Engineer: An arginine on a helix of the head-to-tail connector protein, our target, hydrogen-bonds to the backbone of a nanobody's CDR3 loop.

The target sequence is: MTAHGTRSRQELILAELARANETIRRHDAIVTADDDGESFSYVDPSKLPEDFLEYYAGLRTTAYAFGVPL

The starting nanobody is: QVQLQESGGGLVQAGGSLRLSCTTSGFTFSRYIISWFRQAPGEEREFVGAIDSGSGNTDYADSVKGRFTISRDNAKNTFYLQMNSLKTEDTAVYYCARHDVLLLGKNYEVWGQGTQVTVSS

This is the structural model for those sequences.
């Protein structure tokens, strides 16, 4: 784990994720599916604008890089 | 479910080259990140480099820049780590990992089993 500046950045990323998740929920874009008997959930890209999907992919990648739970 | 398999590890002399492969399968979207990490005994896992499946953009740790290159085959299911000018300090177990930007829950990040690279002087 890193210094307090990293913690502040994690909080900003969490806030952005929360806003992005609200947009996803508003578009009813979360799908649960089955693969070889295991249930999983994903964001259906066909229900969201393409520019939002690029933003969301970048946000998820940044969150992963800073250890923010997804 | 998403799966990863590394191969290509082995013993190589310092100054030599080696190419690792990471093959992915299972449910997938067109956009994910493939990362390479390495871990020597008693040390924490260290980032080596990554490639974005969508953009093709790569990034590398400073310790390997100019020596290691990540690429993707034409079939788009296999990723390579080309390691040149190898040093004894590069000795480690090398892992590939996959992060699916649209998958949710515990399956958004998947790791391979690792492949040993040993660089002798």
């Amino acid at each position: 784990m890193t210094a307090h500046g990293t913690r502040s950045r994690q909080e900003l990323i969490l806030a952005e994720l929360a806003r992005a998740n609200e947009t996803i929920r508003r578009h009813d874009a979360i799908v649960t599916a089955d693969d070889d008997g295991e249930s999983f959930s994903y964001v259906d890209p066909s229900k969201l604008p393409e520019d939002f999907l690029e933003y969301y992919a970048g946000l998820r990648t940044t969150a992963y890089a800073f250890g923010v739970p997804l | 479910q998403v799966q990863l398999q590394e191969s290509g590890g082995g013993l190589v002399q310092a100054g030599g080259s080696l190419r690792l492969s990471c093959t992915t399968s299972g449910f997938t979207f067109s956009r994910y990140i493939i990362s390479w990490f390495r871990q020597a005994p008693g040390e924490e896992r260290e980032f080596v480099g990554a490639i974005d499946s969508g953009s093709g953009n790569t990034d590398y740790a400073d310790s390997v820049k100019g020596r290691f290159t990540i690429s993707r085959d034409n079939a788009k299911n296999t990723f390579y780590l080309q390691m040149n000018s190898l040093k004894t300090e590069d000795t480690a177990v090398y892992y590939c990992a996959r992060h699916d930007v649209l998958l949710l829950g515990k399956n958004y990040e998947v790791w391979g089993q690792g492949t040993q690279v040993t660089v002798s002087s």

How do they meet?

Analyst: All structures and outcomes here are computed, with a model scoring the interface, rather than measured. Numbering runs sequentially along each chain, not by an antibody scheme. That arginine is target R60. Nearby, binder L102 and L104 pair backbones with a target strand at V43 and S41, while CDR1 reaches from target F40 and Y42 to the helix bearing E54, A57 and T61. Each step edits the reference, the best binder so far.

Engineer: What does V101I+Y108S do in CDR3?

Analyst: Computed binding is essentially unchanged, so the start remains the reference. Isoleucine keeps valine's contacts with target A57 and R60. Serine gives up tyrosine's packing against target L70, which suggests that contact is dispensable.

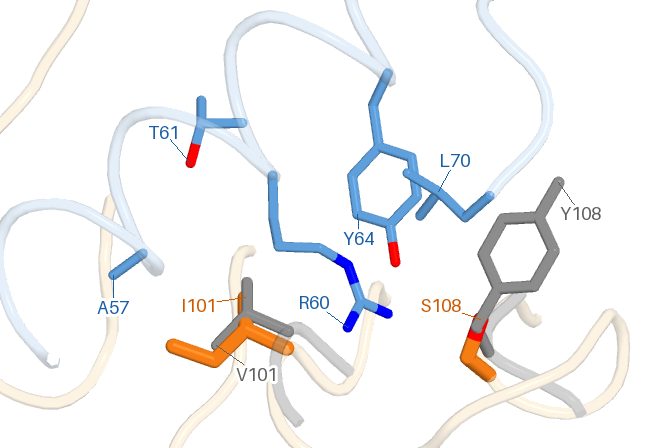
V101I+Y108S near target A57, R60, Y64 and L70, with old side chains gray, new ones orange and target residues blue. Dashes in these pictures mark polar contacts in a single prediction; a bond that most other predictions lack is treated as absent in the text.

Engineer: And V101L+L103R, in the same loop?

Analyst: It is superior by the score and becomes the reference. Both positions keep their backbone hydrogen bonds to target R60. L101 still rests on target A57 and R60, and R103 lies against target F40, as arginine's long side chain allows. Binder E109 gains a hydrogen bond to target Y64, while binder I33 loosens from target T61. Neither edit can be credited alone.

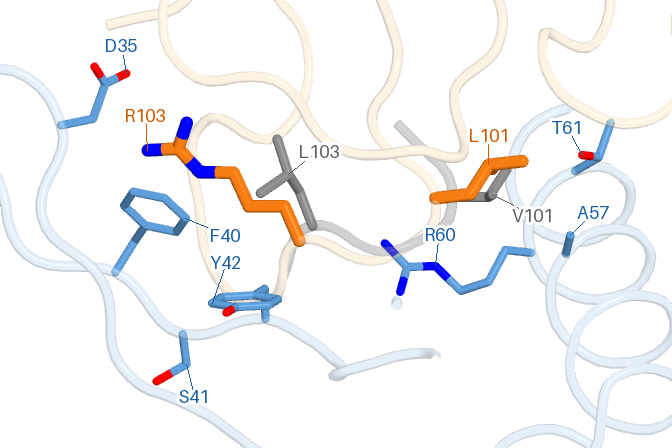
V101L+L103R beside target F40, A57 and R60.

Engineer: What about R31Y+D52R, in CDR1 and CDR2?

Analyst: It is level by the score and is not kept. Y31 trades a salt bridge with target E54 for packing on L53, E54 and A57, while R52 takes over the bridge. Relocating the charge pair may be an even exchange.

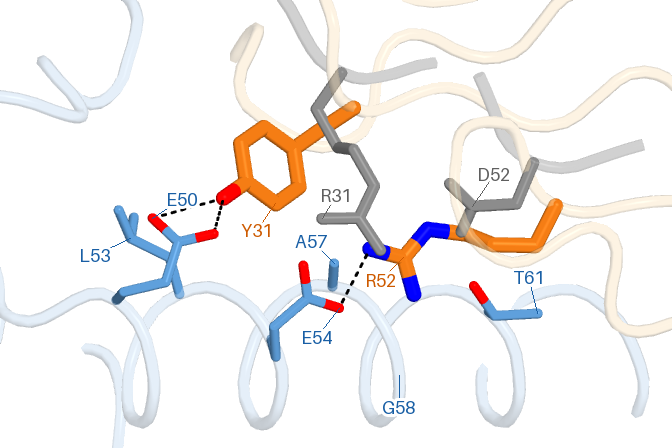
R31Y+D52R with target L53, E54 and A57.

Engineer: And R31Y+S53R?

Analyst: That is computed to be neutral, leaving the reference unchanged. Y31 covers target L53 and A57, perhaps offsetting its lost salt bridge. Binder position 53 finds no lasting partner as serine or arginine.

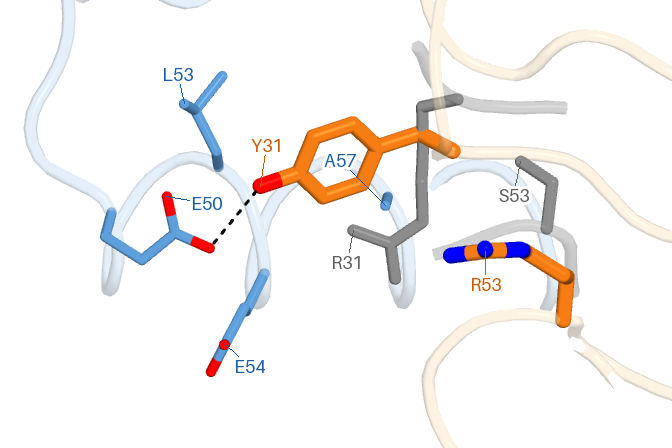
R31Y+S53R with target E50, L53, E54 and A57.

Engineer: How does L101Q+L102V fare in CDR3?

Analyst: Computed binding goes down sharply, and the variant cannot be placed reliably. The leucines had covered target A57 and R60, and V43, P45 and Y56, respectively. Polar glutamine and shorter valine may both cover that largely nonpolar surface poorly.

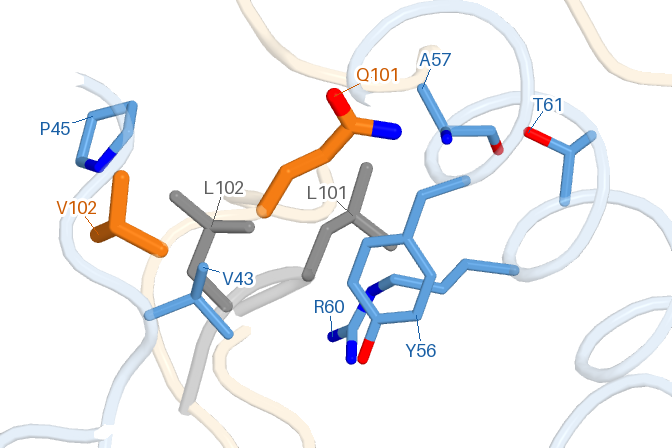
L101Q+L102V near target V43, P45, Y56, A57 and R60.

Engineer: What comes of F27I+L102I?

Analyst: It is far inferior by the score, with no dependable structure. In the reference, CDR1's F27 meets target F40, and L102 pairs with target V43. Isoleucine branches next to the backbone and might disturb that pairing, though losing the ring could also matter.

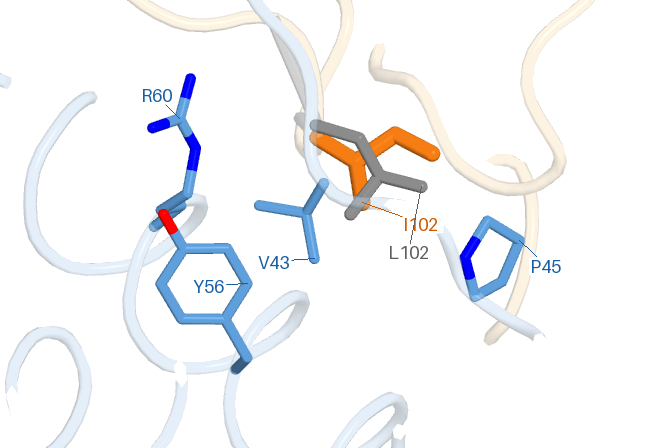
L102I beside target V43, P45, Y56 and R60.

Engineer: And larger aromatics in CDR3, L104Y+Y108W?

Analyst: They are computed to be unfavorable, and their placement is uncertain. L104 had fitted against target I30, S41, Y42 and V43, and Y108 against target L70. Crowding at the strand is one possible cause.

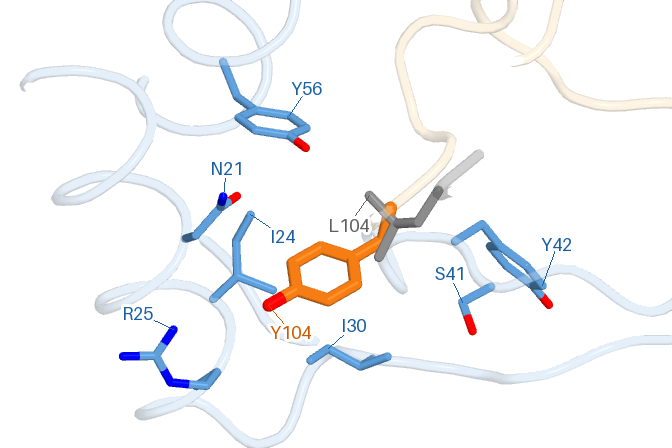
L104Y with target I24, I30, S41 and Y42.

Engineer: What does R31Y+I33L+D52R+H99R do across the three loops?

Analyst: Computed binding goes up, and all four edits enter the reference. Y31 packs along target L53, E54 and A57. R52 takes over the salt bridge to target E54 and also hydrogen-bonds to its backbone. L33 settles on target T61, which isoleucine only grazed, and R99 keeps histidine's contact with target Y64. Since R31Y+D52R alone is neutral, I33L, H99R or both seem to contribute, possibly in concert with that pair.

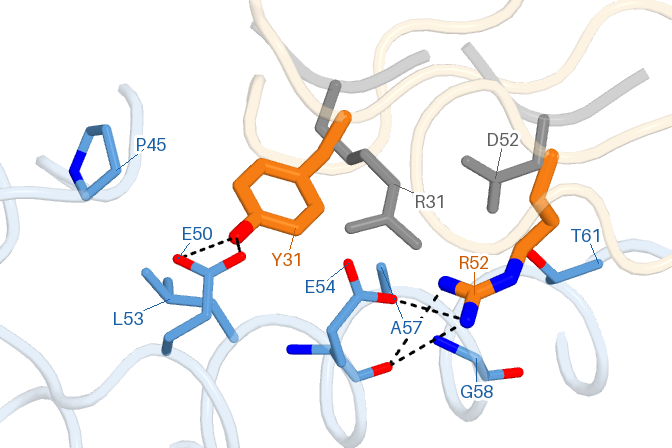
R31Y+D52R against target L53, E54, A57 and T61.

Engineer: How about F27V+R52Y?

Analyst: It is inferior by the score. Binder position 27 now has no stable contact with either side chain. Y52 hydrogen-bonds to target E54 but loses the salt bridge and the packing on T61, so the missing positive charge is a likely cost.

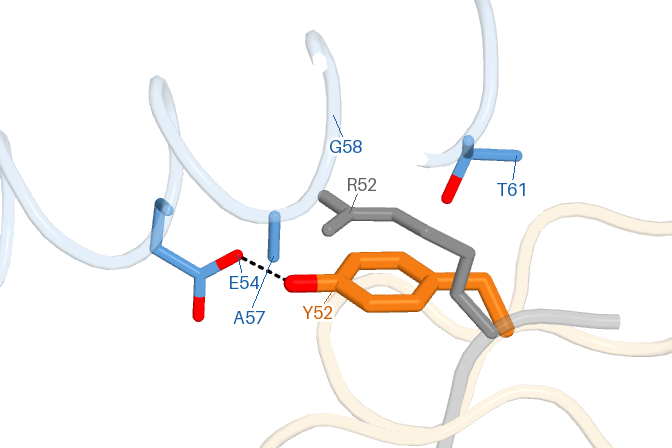
R52Y near target E54, A57, G58 and T61.

Engineer: And two arginines, L33R+L104R?

Analyst: They are computed to be strongly unfavorable, and no credible arrangement emerges. L33 had rested on target T61, and L104 on I30 and the neighboring strand. Burying charge at either spot would probably be costly.

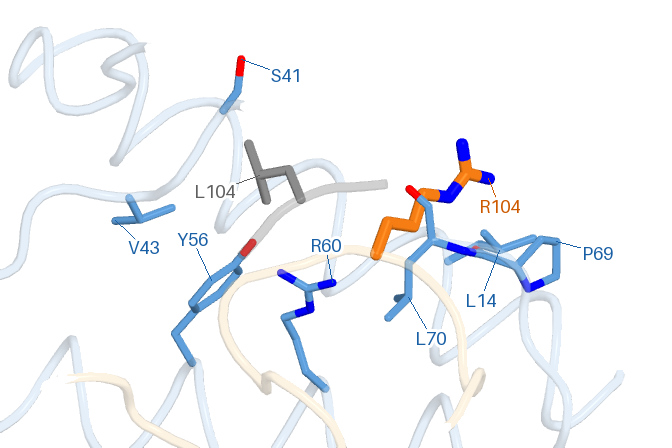
L104R, laid onto the earlier design's pose, near target S41, V43, Y56 and R60.

Engineer: What happens with F29Q+L102G?

Analyst: Computed binding goes down steeply, leaving the complex unresolved. CDR1 loses the ring that lay against target F40 and Y42, and glycine removes the side chain covering target V43, P45, L53 and Y56. Lost nonpolar packing and a floppier CDR3 are plausible reasons.

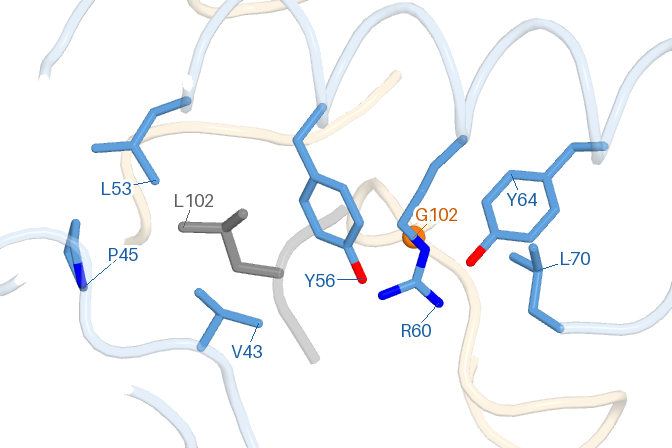
L102G, laid onto the earlier design's pose, with target V43, P45, L53 and Y56.

Engineer: What of Y31W+D100I, in CDR1 and CDR3?

Analyst: The pair is inferior by the score. W31 extends tyrosine's contacts to target E50, and I100 reaches target F40 where aspartate had no regular partner. However, binder R52 loses target T61, and binder L104 loses target Y42. The new packing may displace more useful packing.

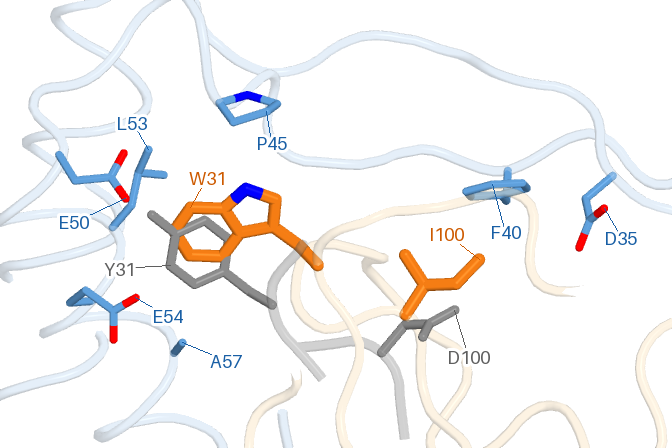
Y31W+D100I with target F40, E50, L53, E54 and A57.

Engineer: And R99M+L101W+L102Y+L104S, all in CDR3?

Analyst: That is far inferior by the score, with no trustworthy placement. The old side chains spanned the target from Y64 through R60 to the strand. Bulky rings at 101 and 102 and a small serine at 104 may spoil that fit, but their effects cannot be separated.

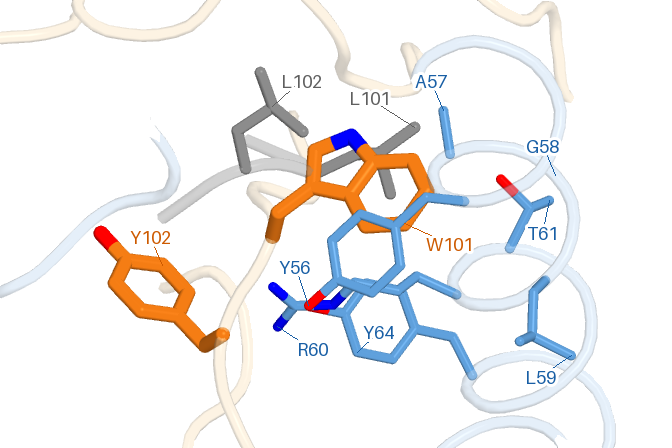
L101W+L102Y, laid onto the earlier design's pose, near target Y56, A57, R60 and Y64.

Engineer: How does L101V+L102I compare?

Analyst: It is computed to be highly unfavorable, and its geometry is unsettled. V101 sits comfortably on target A57 and R60 in the starting design, so suspicion falls on L102I, as it does in F27I+L102I. The target patch at V43, P45 and Y56 seems to need leucine's shape as well as its hydrophobicity.

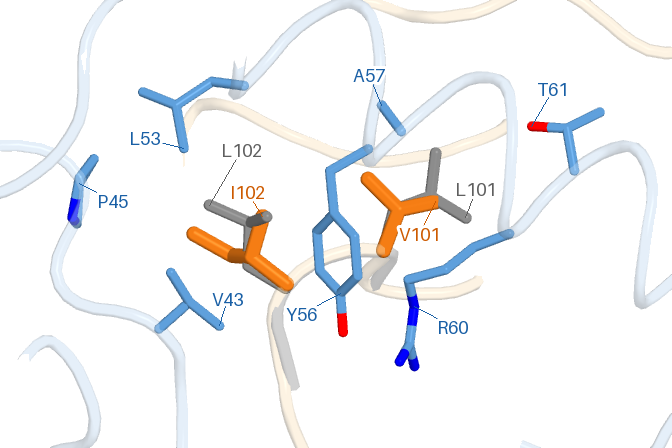
L101V+L102I beside target V43, P45, Y56, A57 and R60.

Engineer: What about G54R+L101H+R103L+L104H?

Analyst: Computed binding goes down a long way, without a reliable structure to inspect. Binder G54 had only brushed target E54, and L103 restores a starting residue that lay on target F40. The polar histidines are likelier causes, replacing leucines against the target's helix and strand, though nothing isolates them.

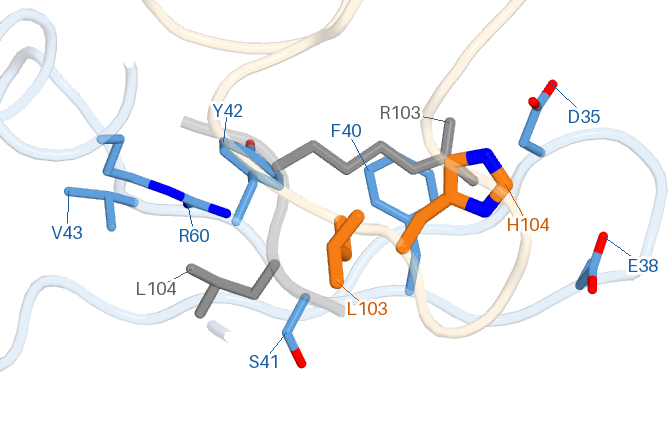
R103L+L104H, laid onto the earlier design's pose, with target F40, S41, Y42 and V43.

Engineer: And S30D+G54S, in CDR1 and CDR2?

Analyst: This pair is computed to be favorable and is carried forward. S54 hydrogen-bonds to target E54, which glycine scarcely reached, while binder position 30 stays without a persistent contact. Binder F29 regains target P45, although Y31 leaves target E54 and A57, and L102 leaves target L53. The new hydrogen bond is a plausible reason, but D30 could act indirectly.

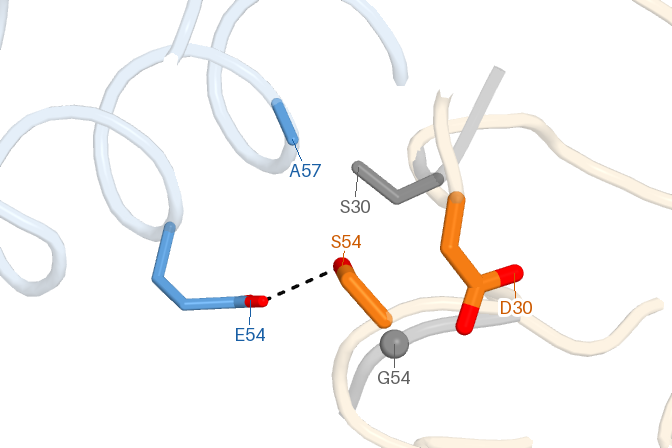
S30D+G54S with target E54 and A57.

Engineer: What does Y31F+E109Y change?

Analyst: Computed binding holds about steady, so the reference stands. F31 meets target L53 as tyrosine does, suggesting that the hydroxyl adds little. CDR3 position 109 has no consistent partner before or after.

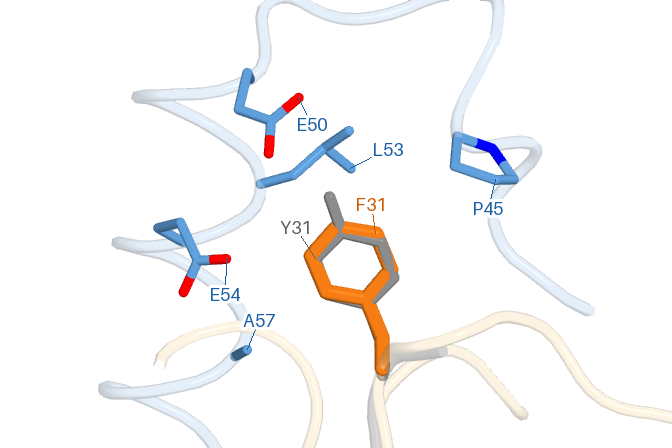
Y31F near target P45, L53, E54 and A57.

Engineer: And R52D+N107S?

Analyst: It is inferior by the score. D52 forfeits the salt bridge to target E54, and binder S54 loses its hydrogen bond there too. An acid facing an acid is the probable trouble, since CDR3's N107 had only a marginal contact with target L70 to lose.

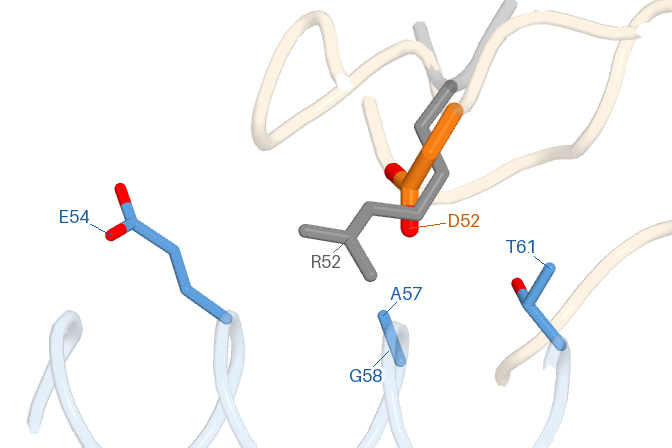
R52D beside target E54, A57, G58 and T61.

Engineer: How does L33S+S54H fare?

Analyst: It is computed to be very unfavorable. H54 keeps the hydrogen bond to target E54 and adds packing, but S33 hardly reaches target T61, and binder F29 comes away from target Y42 and P45. A smaller residue at 33, a larger one at 54, or both may unseat CDR1.

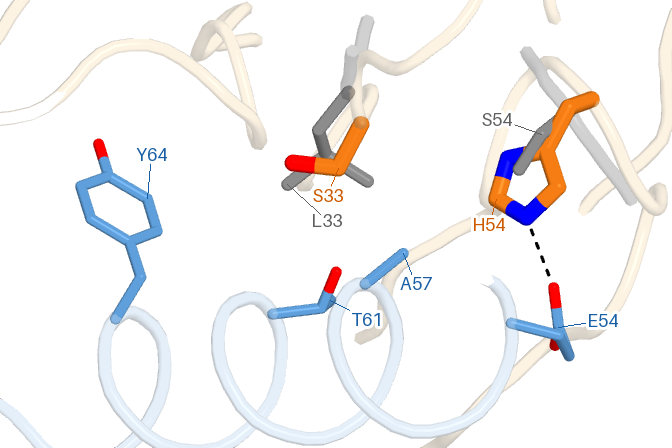
L33S+S54H with target E54, A57, T61 and Y64.

Engineer: Which design is best overall?

Analyst: The one carrying S30D+R31Y+I33L+D52R+G54S+H99R+V101L+L103R. It is far superior to the start by the score, with moderate confidence in its predicted interface.

Its sequence is: QVQLQESGGGLVQAGGSLRLSCTTSGFTFDYYLISWFRQAPGEEREFVGAIRSSSGNTDYADSVKGRFTISRDNAKNTFYLQMNSLKTEDTAVYYCARRDLLRLGKNYEVWGQGTQVTVSS

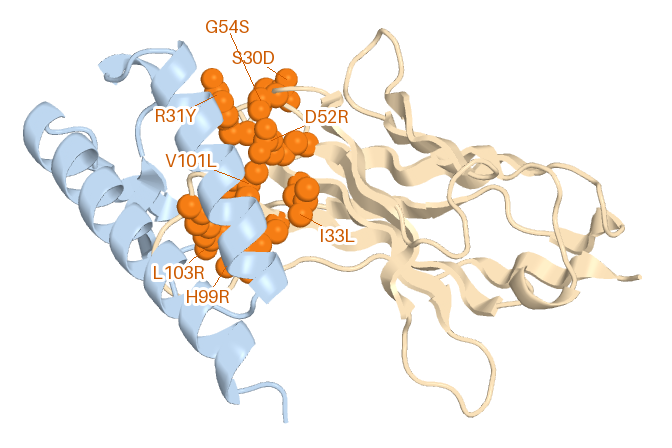
The whole final complex, with the target pale blue, the binder pale orange and side chains that differ from the start as orange spheres.

Engineer: So what does this target want from a binder?

Analyst: The predictions favor a CDR3 whose backbone pairs with target S41 and V43 and accepts hydrogen bonds from target R60. Leucines at binder 102 and 104 appear to carry the packing along that strand. Every variant replacing either is inferior by the score, though always alongside other edits. Next to them, an aliphatic residue suits 101, and arginine at 103 fits against target F40.

Along the helix, they favor binder R52 and S54 as charged and polar partners for target E54, and leucine at 33 against target T61. Tyrosine or phenylalanine at 31 covers target L53, while binder F29 covers target Y42 and P45. Binder R99 lies on target Y64, but its charge sits close to target R60, so its own value is uncertain.

They argue against shrinking, enlarging, rebranching or adding polarity at binder 102 and 104, against an acid at 52, and against extra bulk that disturbs existing packing.